# Editing a nanobody against acylphosphatase

Our target is acylphosphatase: MFRIHVMVSGDVQGVWFRISTQDKANELGLTGWVKNLFSNAVEIVAEGDMDNLALLAGWLQDGPPNATVDKISIEWEEKEESEFSSFEIHR

Our starting nanobody, numbered sequentially along the chain: QVQLAESGGGLVQPGGSLRLSCSASGGAFRFLTMGWYRQAPGKQRELVASIDSSPDSTTNYADSVKGRFTISRDNVEKRVYLEMNNLKPEDTAVYYCNARLLRREYWGQGTQVTVSS

Co-folded model of the target and the binder:
């Protein structure tokens, strides 16, 4: 199994980004979390199957309809077991 | 899981050309480093060409094929290609598509290329 660590910046706060990410992650059977950063960025950690993580990463490039994603960074890591049991929104 | 399938091999005369194609399954193609390896009878499998996942699509070639072979990728169609020109009998081998993410590697079944008069 894998983990991705994603940073998304742009007009991505106050546009339902975190809730939409949680919904997408749950649809894909992924666990992890999403949170707003003090900067105008959103941070995502997701764990699961390689193909479903790639689908989430692809979705994050656009985000929900009202978001504008200016920049995205994605780091992959191999994992033997998941550290999370659900996909959570963090404050 | 990545599954790879090669096509385009065959018999060709010296000086001829072939284009190999490899299709990949799964949603992660754009993150994979893709490559072509070959193995002739009685020899070890060797790298022919590789193309990484960076926006510049950095390529690397074995010295024996530089200037004759070109690797390319299509992230929309999830394919990698090897254009082989000015083929020589020494290029005769089974050619394998390879994909890599971190320490994970995936291999195709191979396609035979035979260069003979």
């Amino acid at each position: 199994m894998f983990r991705i660590h994603v940073m998304v910046s742009g007009d991505v706060q106050g546009v339902w980004f975190r809730i939409s990410t949680q919904d997408k992650a749950n649809e894909l059977g992924l666990t992890g979390w999403v949170k707003n950063l003090f900067s105008n960025a959103v941070e995502i950690v997701a764990e699961g199957d390689m193909d479903n993580l790639a689908l989430l990463a692809g979705w994050l490039q656009d985000g929900p309809p009202n978001a504008t994603v200016d920049k995205i960074s994605i780091e992959w890591e191999e994992k033997e077991e998941s550290e999370f049991s659900s996909f959570e929104i963090h404050r | 899981q990545v599954q790879l399938a090669e096509s385009g091999g065959g018999l060709v005369q010296p000086g001829g050309s072939l284009r190999l194609s490899c299709s990949a399954s799964g949603g992660a193609f754009r993150f994979l480093t893709m490559g072509w390896y070959r193995q002739a009878p009685g020899k070890q499998r060797e790298l022919v060409a590789s193309i990484d996942s960076s926006p510049d699509s950095t390529t690397n070639y074995a010295d024996s094929v530089k200037g004759r072979f070109t690797i390319s990728r299509d992230n929309v169609e999830k394919r990698v290609y090897l254009e082989m020109n000015n083929l020589k009998p020494e290029d005769t081998a089974v050619y394998y598509c390879n994909a890599r993410l971190l320490r994970r590697e995936y291999w195709g079944q191979g396609t035979q290329v035979t260069v003979s008069s």

Every structure and outcome we discuss is a computed prediction, and none is a laboratory measurement.

## R30V/L101F

The predicted binding call for R30V/L101F is a large loss. In the starting nanobody, our working design, Arg30 of CDR1 hydrogen-bonds to the target's Gln61, and Leu101 of CDR3 nestles against its Phe2, Met50 and Trp76. Valine cannot make that bond, and phenylalanine may be too bulky. The variant has no reliable placement on the target, and this pair alone cannot tell us which edit is responsible.

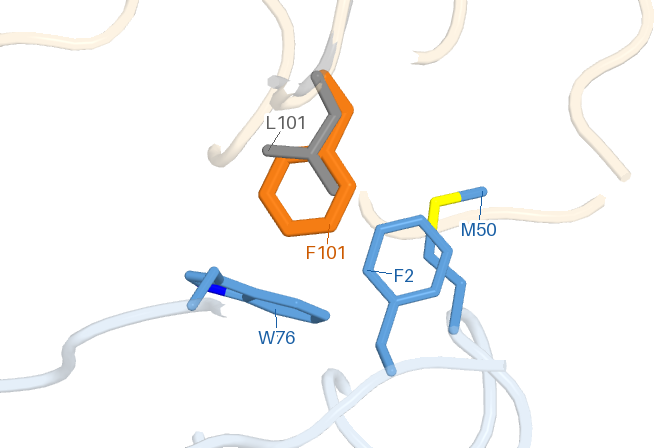
L101F overlaid on the earlier pose by Phe2, Met50 and Trp76, with the old side chain gray, the new one orange and target residues blue. The close-ups each come from a single predicted structure, whose polar contacts are dashed; the discussion ignores those that don't recur across predictions.

## G26A/R103K

Once G26A/R103K is made, the binder is expected to grip about as tightly as the working design. Position 26 in CDR1 only grazes the target's Asp51, as glycine or alanine. In CDR3, lysine gives up Arg103's salt bridge and backbone hydrogen bond to the target's Glu78, while the binder's Ala28 gains a backbone hydrogen bond to Asp51. We keep neither edit.

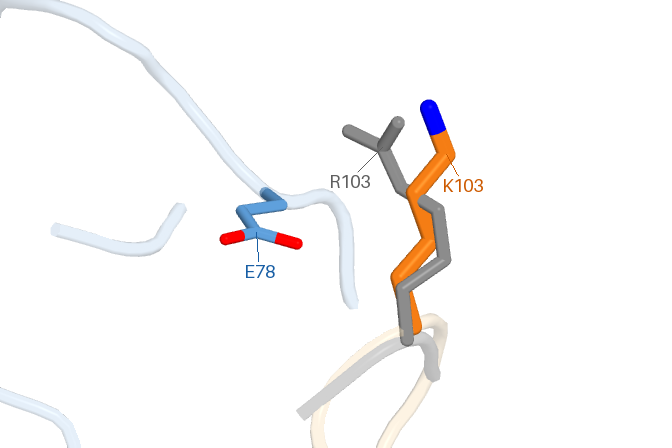
R103K beside the target's Glu78.

## G26Y

Engineered into the working design, G26Y sharply loosens predicted binding. Gly26 just brushes the target's Asp51, and with tyrosine there we get no trustworthy pose. Since alanine was tolerated, perhaps this spot has room only for something small.

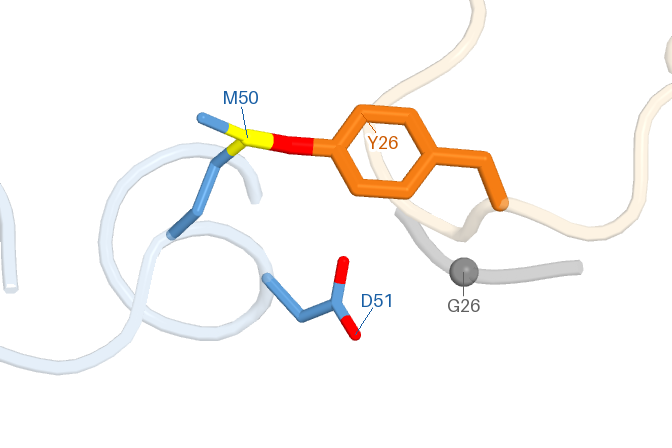
G26Y near the target's Met50 and Asp51.

## E105N

With E105N in place, predicted binding stays level. Neither glutamate nor asparagine at this CDR3 position makes lasting contact with the target, which may be why removing the charge matters so little. We keep Glu105.

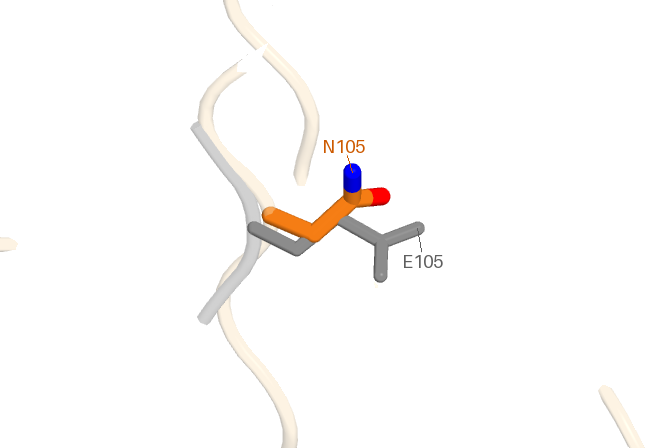
E105N, with no target residue close enough to draw.

## Y106Q

For Y106Q, the computed call is a large loss. Tyr106, at the end of CDR3, makes only glancing contact with the target's Met50, yet the glutamine variant finds no dependable pose. So light a contact doesn't explain this; the ring may help support the loop.

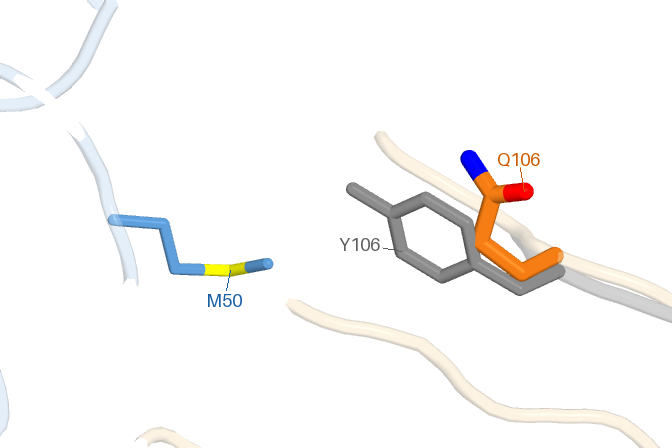
Y106Q near the target's Met50.

## F31G

Once we make F31G, the binder is predicted to hold on far more loosely. Phe31 in CDR1 lies against Ala54 and Ala57 on a target helix and Ile74 and Trp76 on a strand. Glycine leaves no side chain to cover that hydrophobic surface, which probably explains why the pose becomes uncertain.

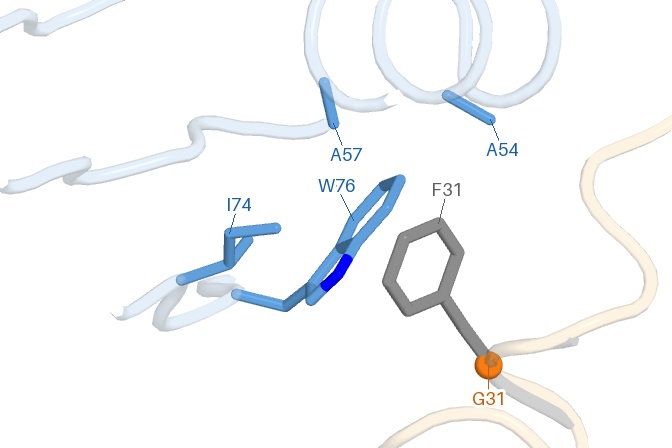
F31G overlaid on the earlier pose, with the target's Ala54, Ala57, Ile74 and Trp76.

## L101P

Introduced into the working design, L101P greatly weakens modelled binding. Leu101 fits against the target's Phe2, Met50 and Trp76, whereas the proline variant cannot be placed with confidence. Proline has less reach and constrains the backbone, so it could spoil both the packing and the shape of CDR3.

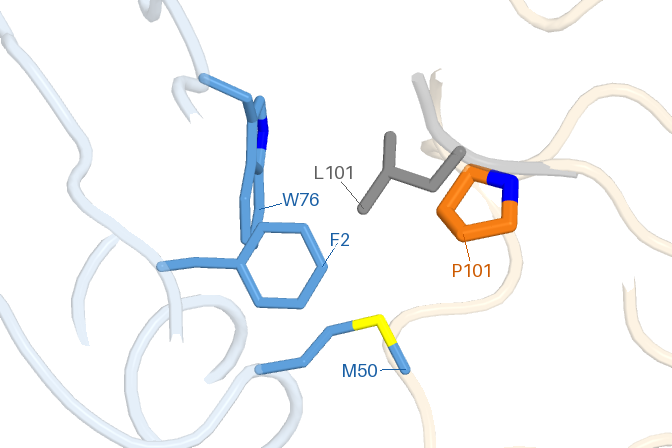
L101P overlaid on the earlier pose, with the target's Phe2, Met50 and Trp76.

## G26D

With G26D, predicted binding falls steeply. Where glycine skims the target's Asp51, we now have a second negative charge, and no convincing pose emerges. Repulsion may contribute, but uncharged tyrosine fares badly too, so limited room is the simpler inference.

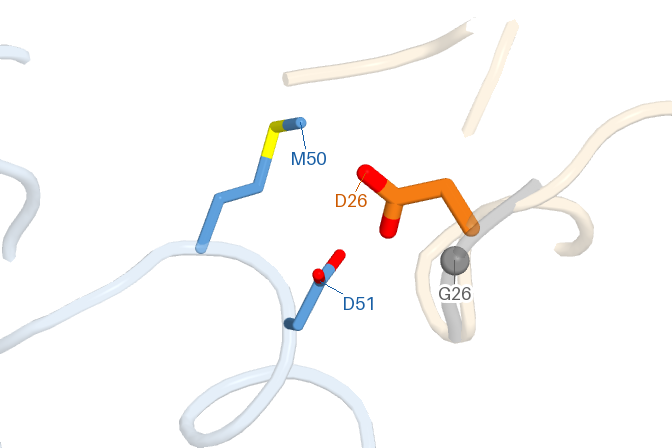
G26D near the target's Met50 and Asp51.

## R103I

The prediction for R103I is a large loss. Arg103 holds the target's Glu78 through a salt bridge and a backbone hydrogen bond, and the isoleucine variant has no settled pose. Recall that lysine was tolerated without either bond. The position may therefore need a flexible, positively charged side chain more than the salt bridge itself.

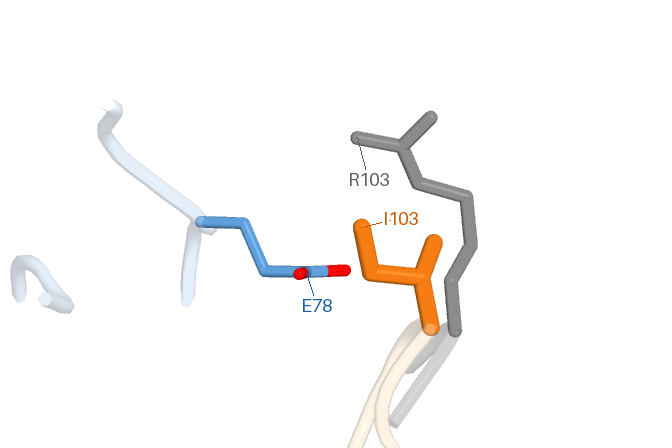
R103I overlaid on the earlier pose, with the target's Glu78.

## R30V

Once R30V is made by itself, the expected grip is much looser. Valine cannot replace Arg30's hydrogen bond to the target's Gln61, and the placement becomes unreliable, though a change in loop shape could also be the cause. This edit suffices to account for the R30V/L101F result, so phenylalanine at 101 remains unjudged.

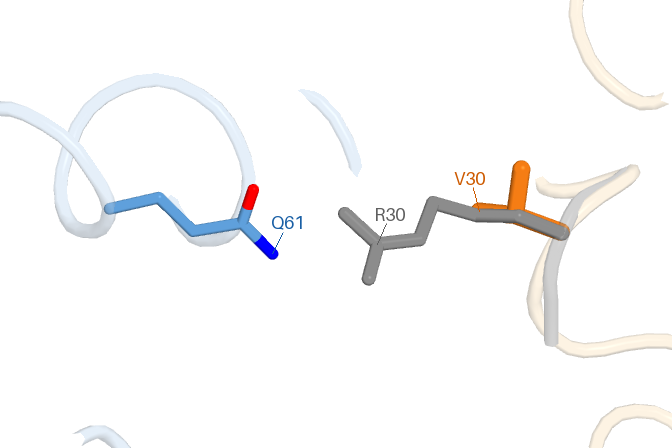
R30V overlaid on the earlier pose, with the target's Gln61.

## L101N/R103I

Built into the working design, L101N/R103I loosens predicted binding severely. Polar asparagine replaces the leucine that meets the target's Phe2, Met50 and Trp76, and isoleucine replaces the arginine paired with its Glu78. Again, no credible pose results. R103I does as much alone, so we can't read off asparagine's effect.

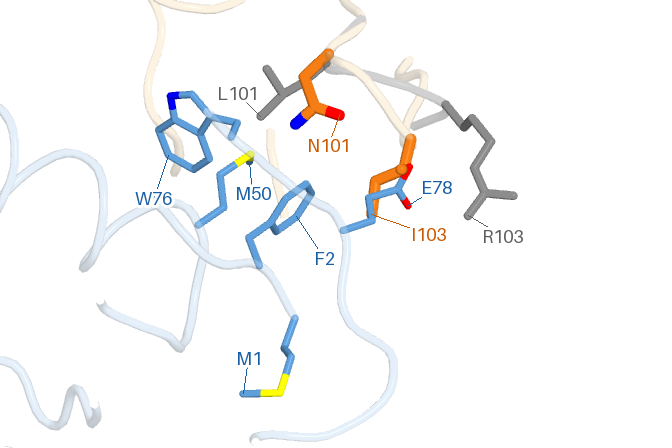
L101N/R103I overlaid on the earlier pose, with the target's Met1, Phe2, Met50, Trp76 and Glu78.

## L32F/T58D

With L32F/T58D in place, modelled binding clearly falls. Leu32 in CDR1 has no steady contact with the target, and neither does position 58 in CDR2, before or after editing. The new Phe32 reaches the target's Met50, but the binder's Leu101 loses touch with the target's Phe2. The ring may be nudging CDR3 aside, although we can't separate the two edits.

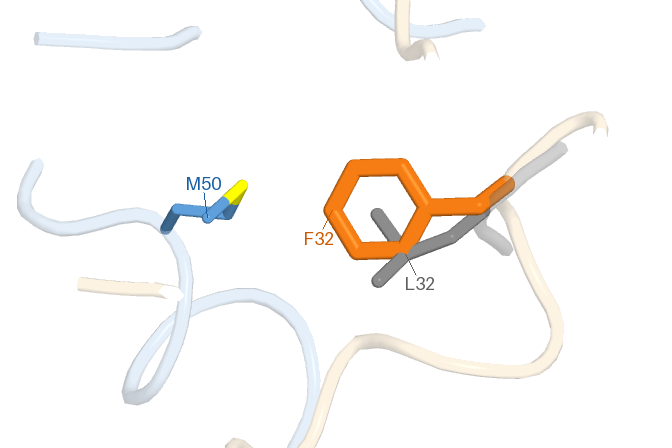
L32F beside the target's Met50.

## R103K

The computed call for R103K alone is essentially no change. Lysine keeps the positive charge but only brushes the target's Glu78, without arginine's salt bridge or backbone hydrogen bond. Those bonds appear dispensable here, even without Ala26. The working design stays as it is.

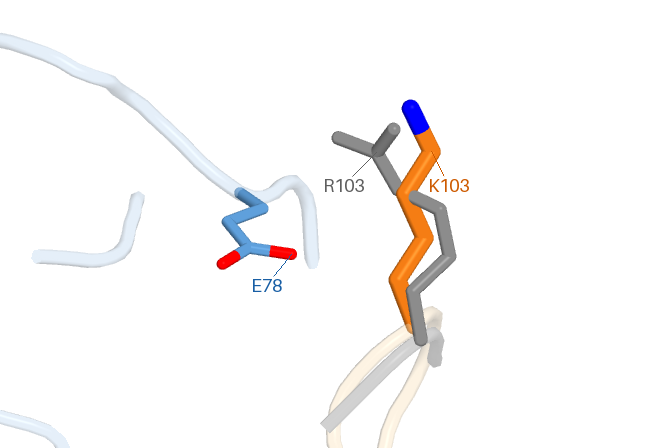
R103K next to the target's Glu78.

## L102F

Once L102F is made, we expect a far weaker hold on the target. Leu102 in CDR3 rests against the target's strand residues Phe2, Trp76, Glu77 and Glu78, and the phenylalanine variant has no well-defined pose. Both side chains are hydrophobic, so the larger, flatter ring is probably a poor fit.

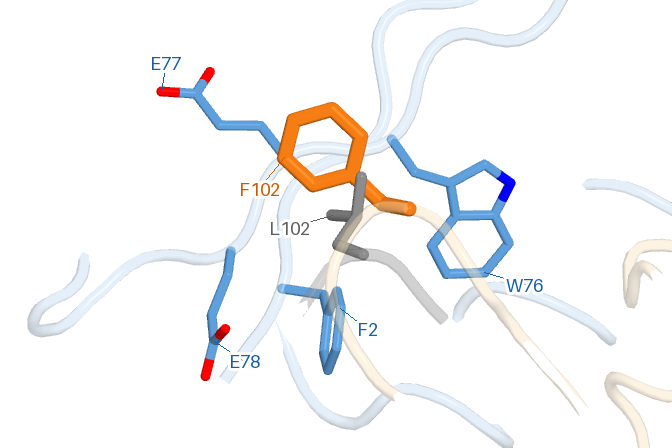
L102F with the target's Phe2, Trp76, Glu77 and Glu78.

## R104S

Engineered into the working design, R104S clearly tightens predicted binding. Arg104 in CDR3 leans on the target's Phe2 and Glu78 and forms a salt bridge with the latter. Serine trades all that for a hydrogen bond to Glu78, and the binder's Tyr106 now settles against the target's Met50. Perhaps the smaller side chain lets the loop seat better. We carry R104S forward in the working design.

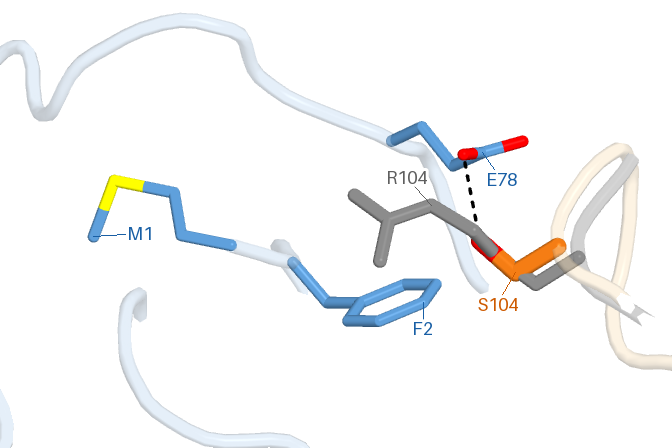
R104S with the target's Met1, Phe2 and Glu78.

## G27H/R103K

With G27H/R103K added, predicted binding rises greatly over the R104S working design. In CDR1, His27 keeps glycine's backbone hydrogen bond to the target's Asp51 and adds side-chain packing against Asp51 and Leu55. The binder's Phe31 also recovers its original contact with the target's Ala57. Lys103 loses the salt bridge to Glu78 but retains the backbone hydrogen bond.

Since R103K was neutral earlier, histidine's extra coverage of the helix is the likelier cause, but G27H is never tested alone. We keep both edits.

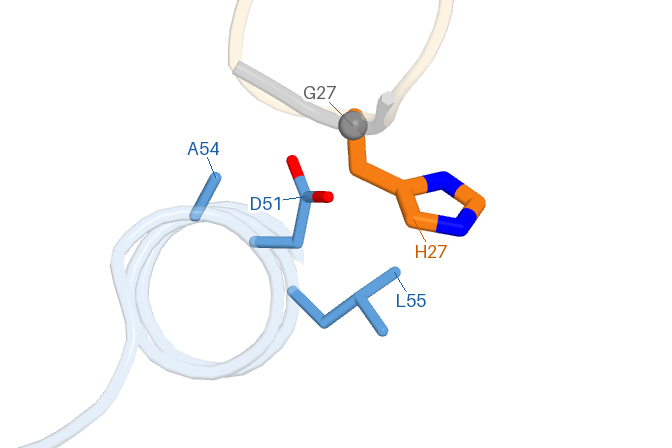
G27H with the target's Asp51, Ala54 and Leu55.

## What this target wants

The best design overall carries G27H/R103K/R104S, and it is predicted to bind far better than the start, with a confidently modelled interface.

Here is its sequence: QVQLAESGGGLVQPGGSLRLSCSASGHAFRFLTMGWYRQAPGKQRELVASIDSSPDSTTNYADSVKGRFTISRDNVEKRVYLEMNNLKPEDTAVYYCNARLLKSEYWGQGTQVTVSS

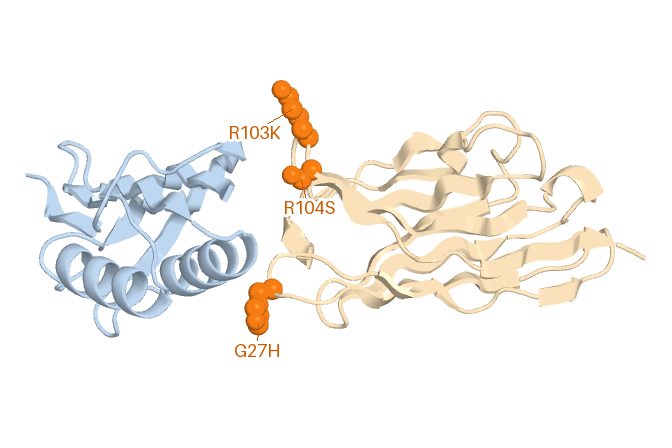
The final complex, with the target pale blue, the binder pale orange and side chains that differ from the start as orange spheres.

The predictions favor a closely fitted hydrophobic core. Keep the binder's aromatic Phe31 over the target's Ala54, Ala57, Ile74 and Trp76, and leucines at 101 and 102 against its Phe2 and Trp76. The target's Met50 is covered by the binder's Leu101, Ala28, Tyr106 and framework Val2.

Around that core, they favor histidine at 27, reaching the target's Asp51 and Leu55, and a glycine or alanine at 26. Facing the target's Glu78, they favor lysine or arginine at 103 and a small hydrogen-bonding serine at 104, with no salt bridge required. Arg30 is worth keeping, although its bond to Gln61 is not among the final contacts.

Finally, the predictions argue against tyrosine or aspartate at 26, valine at 30 and isoleucine at 103. They also disfavor stripping the ring from 31 or 106, proline at 101, phenylalanine at 102 and the L32F/T58D pair. Near this core, a change of shape can apparently cost more than a lost salt bridge.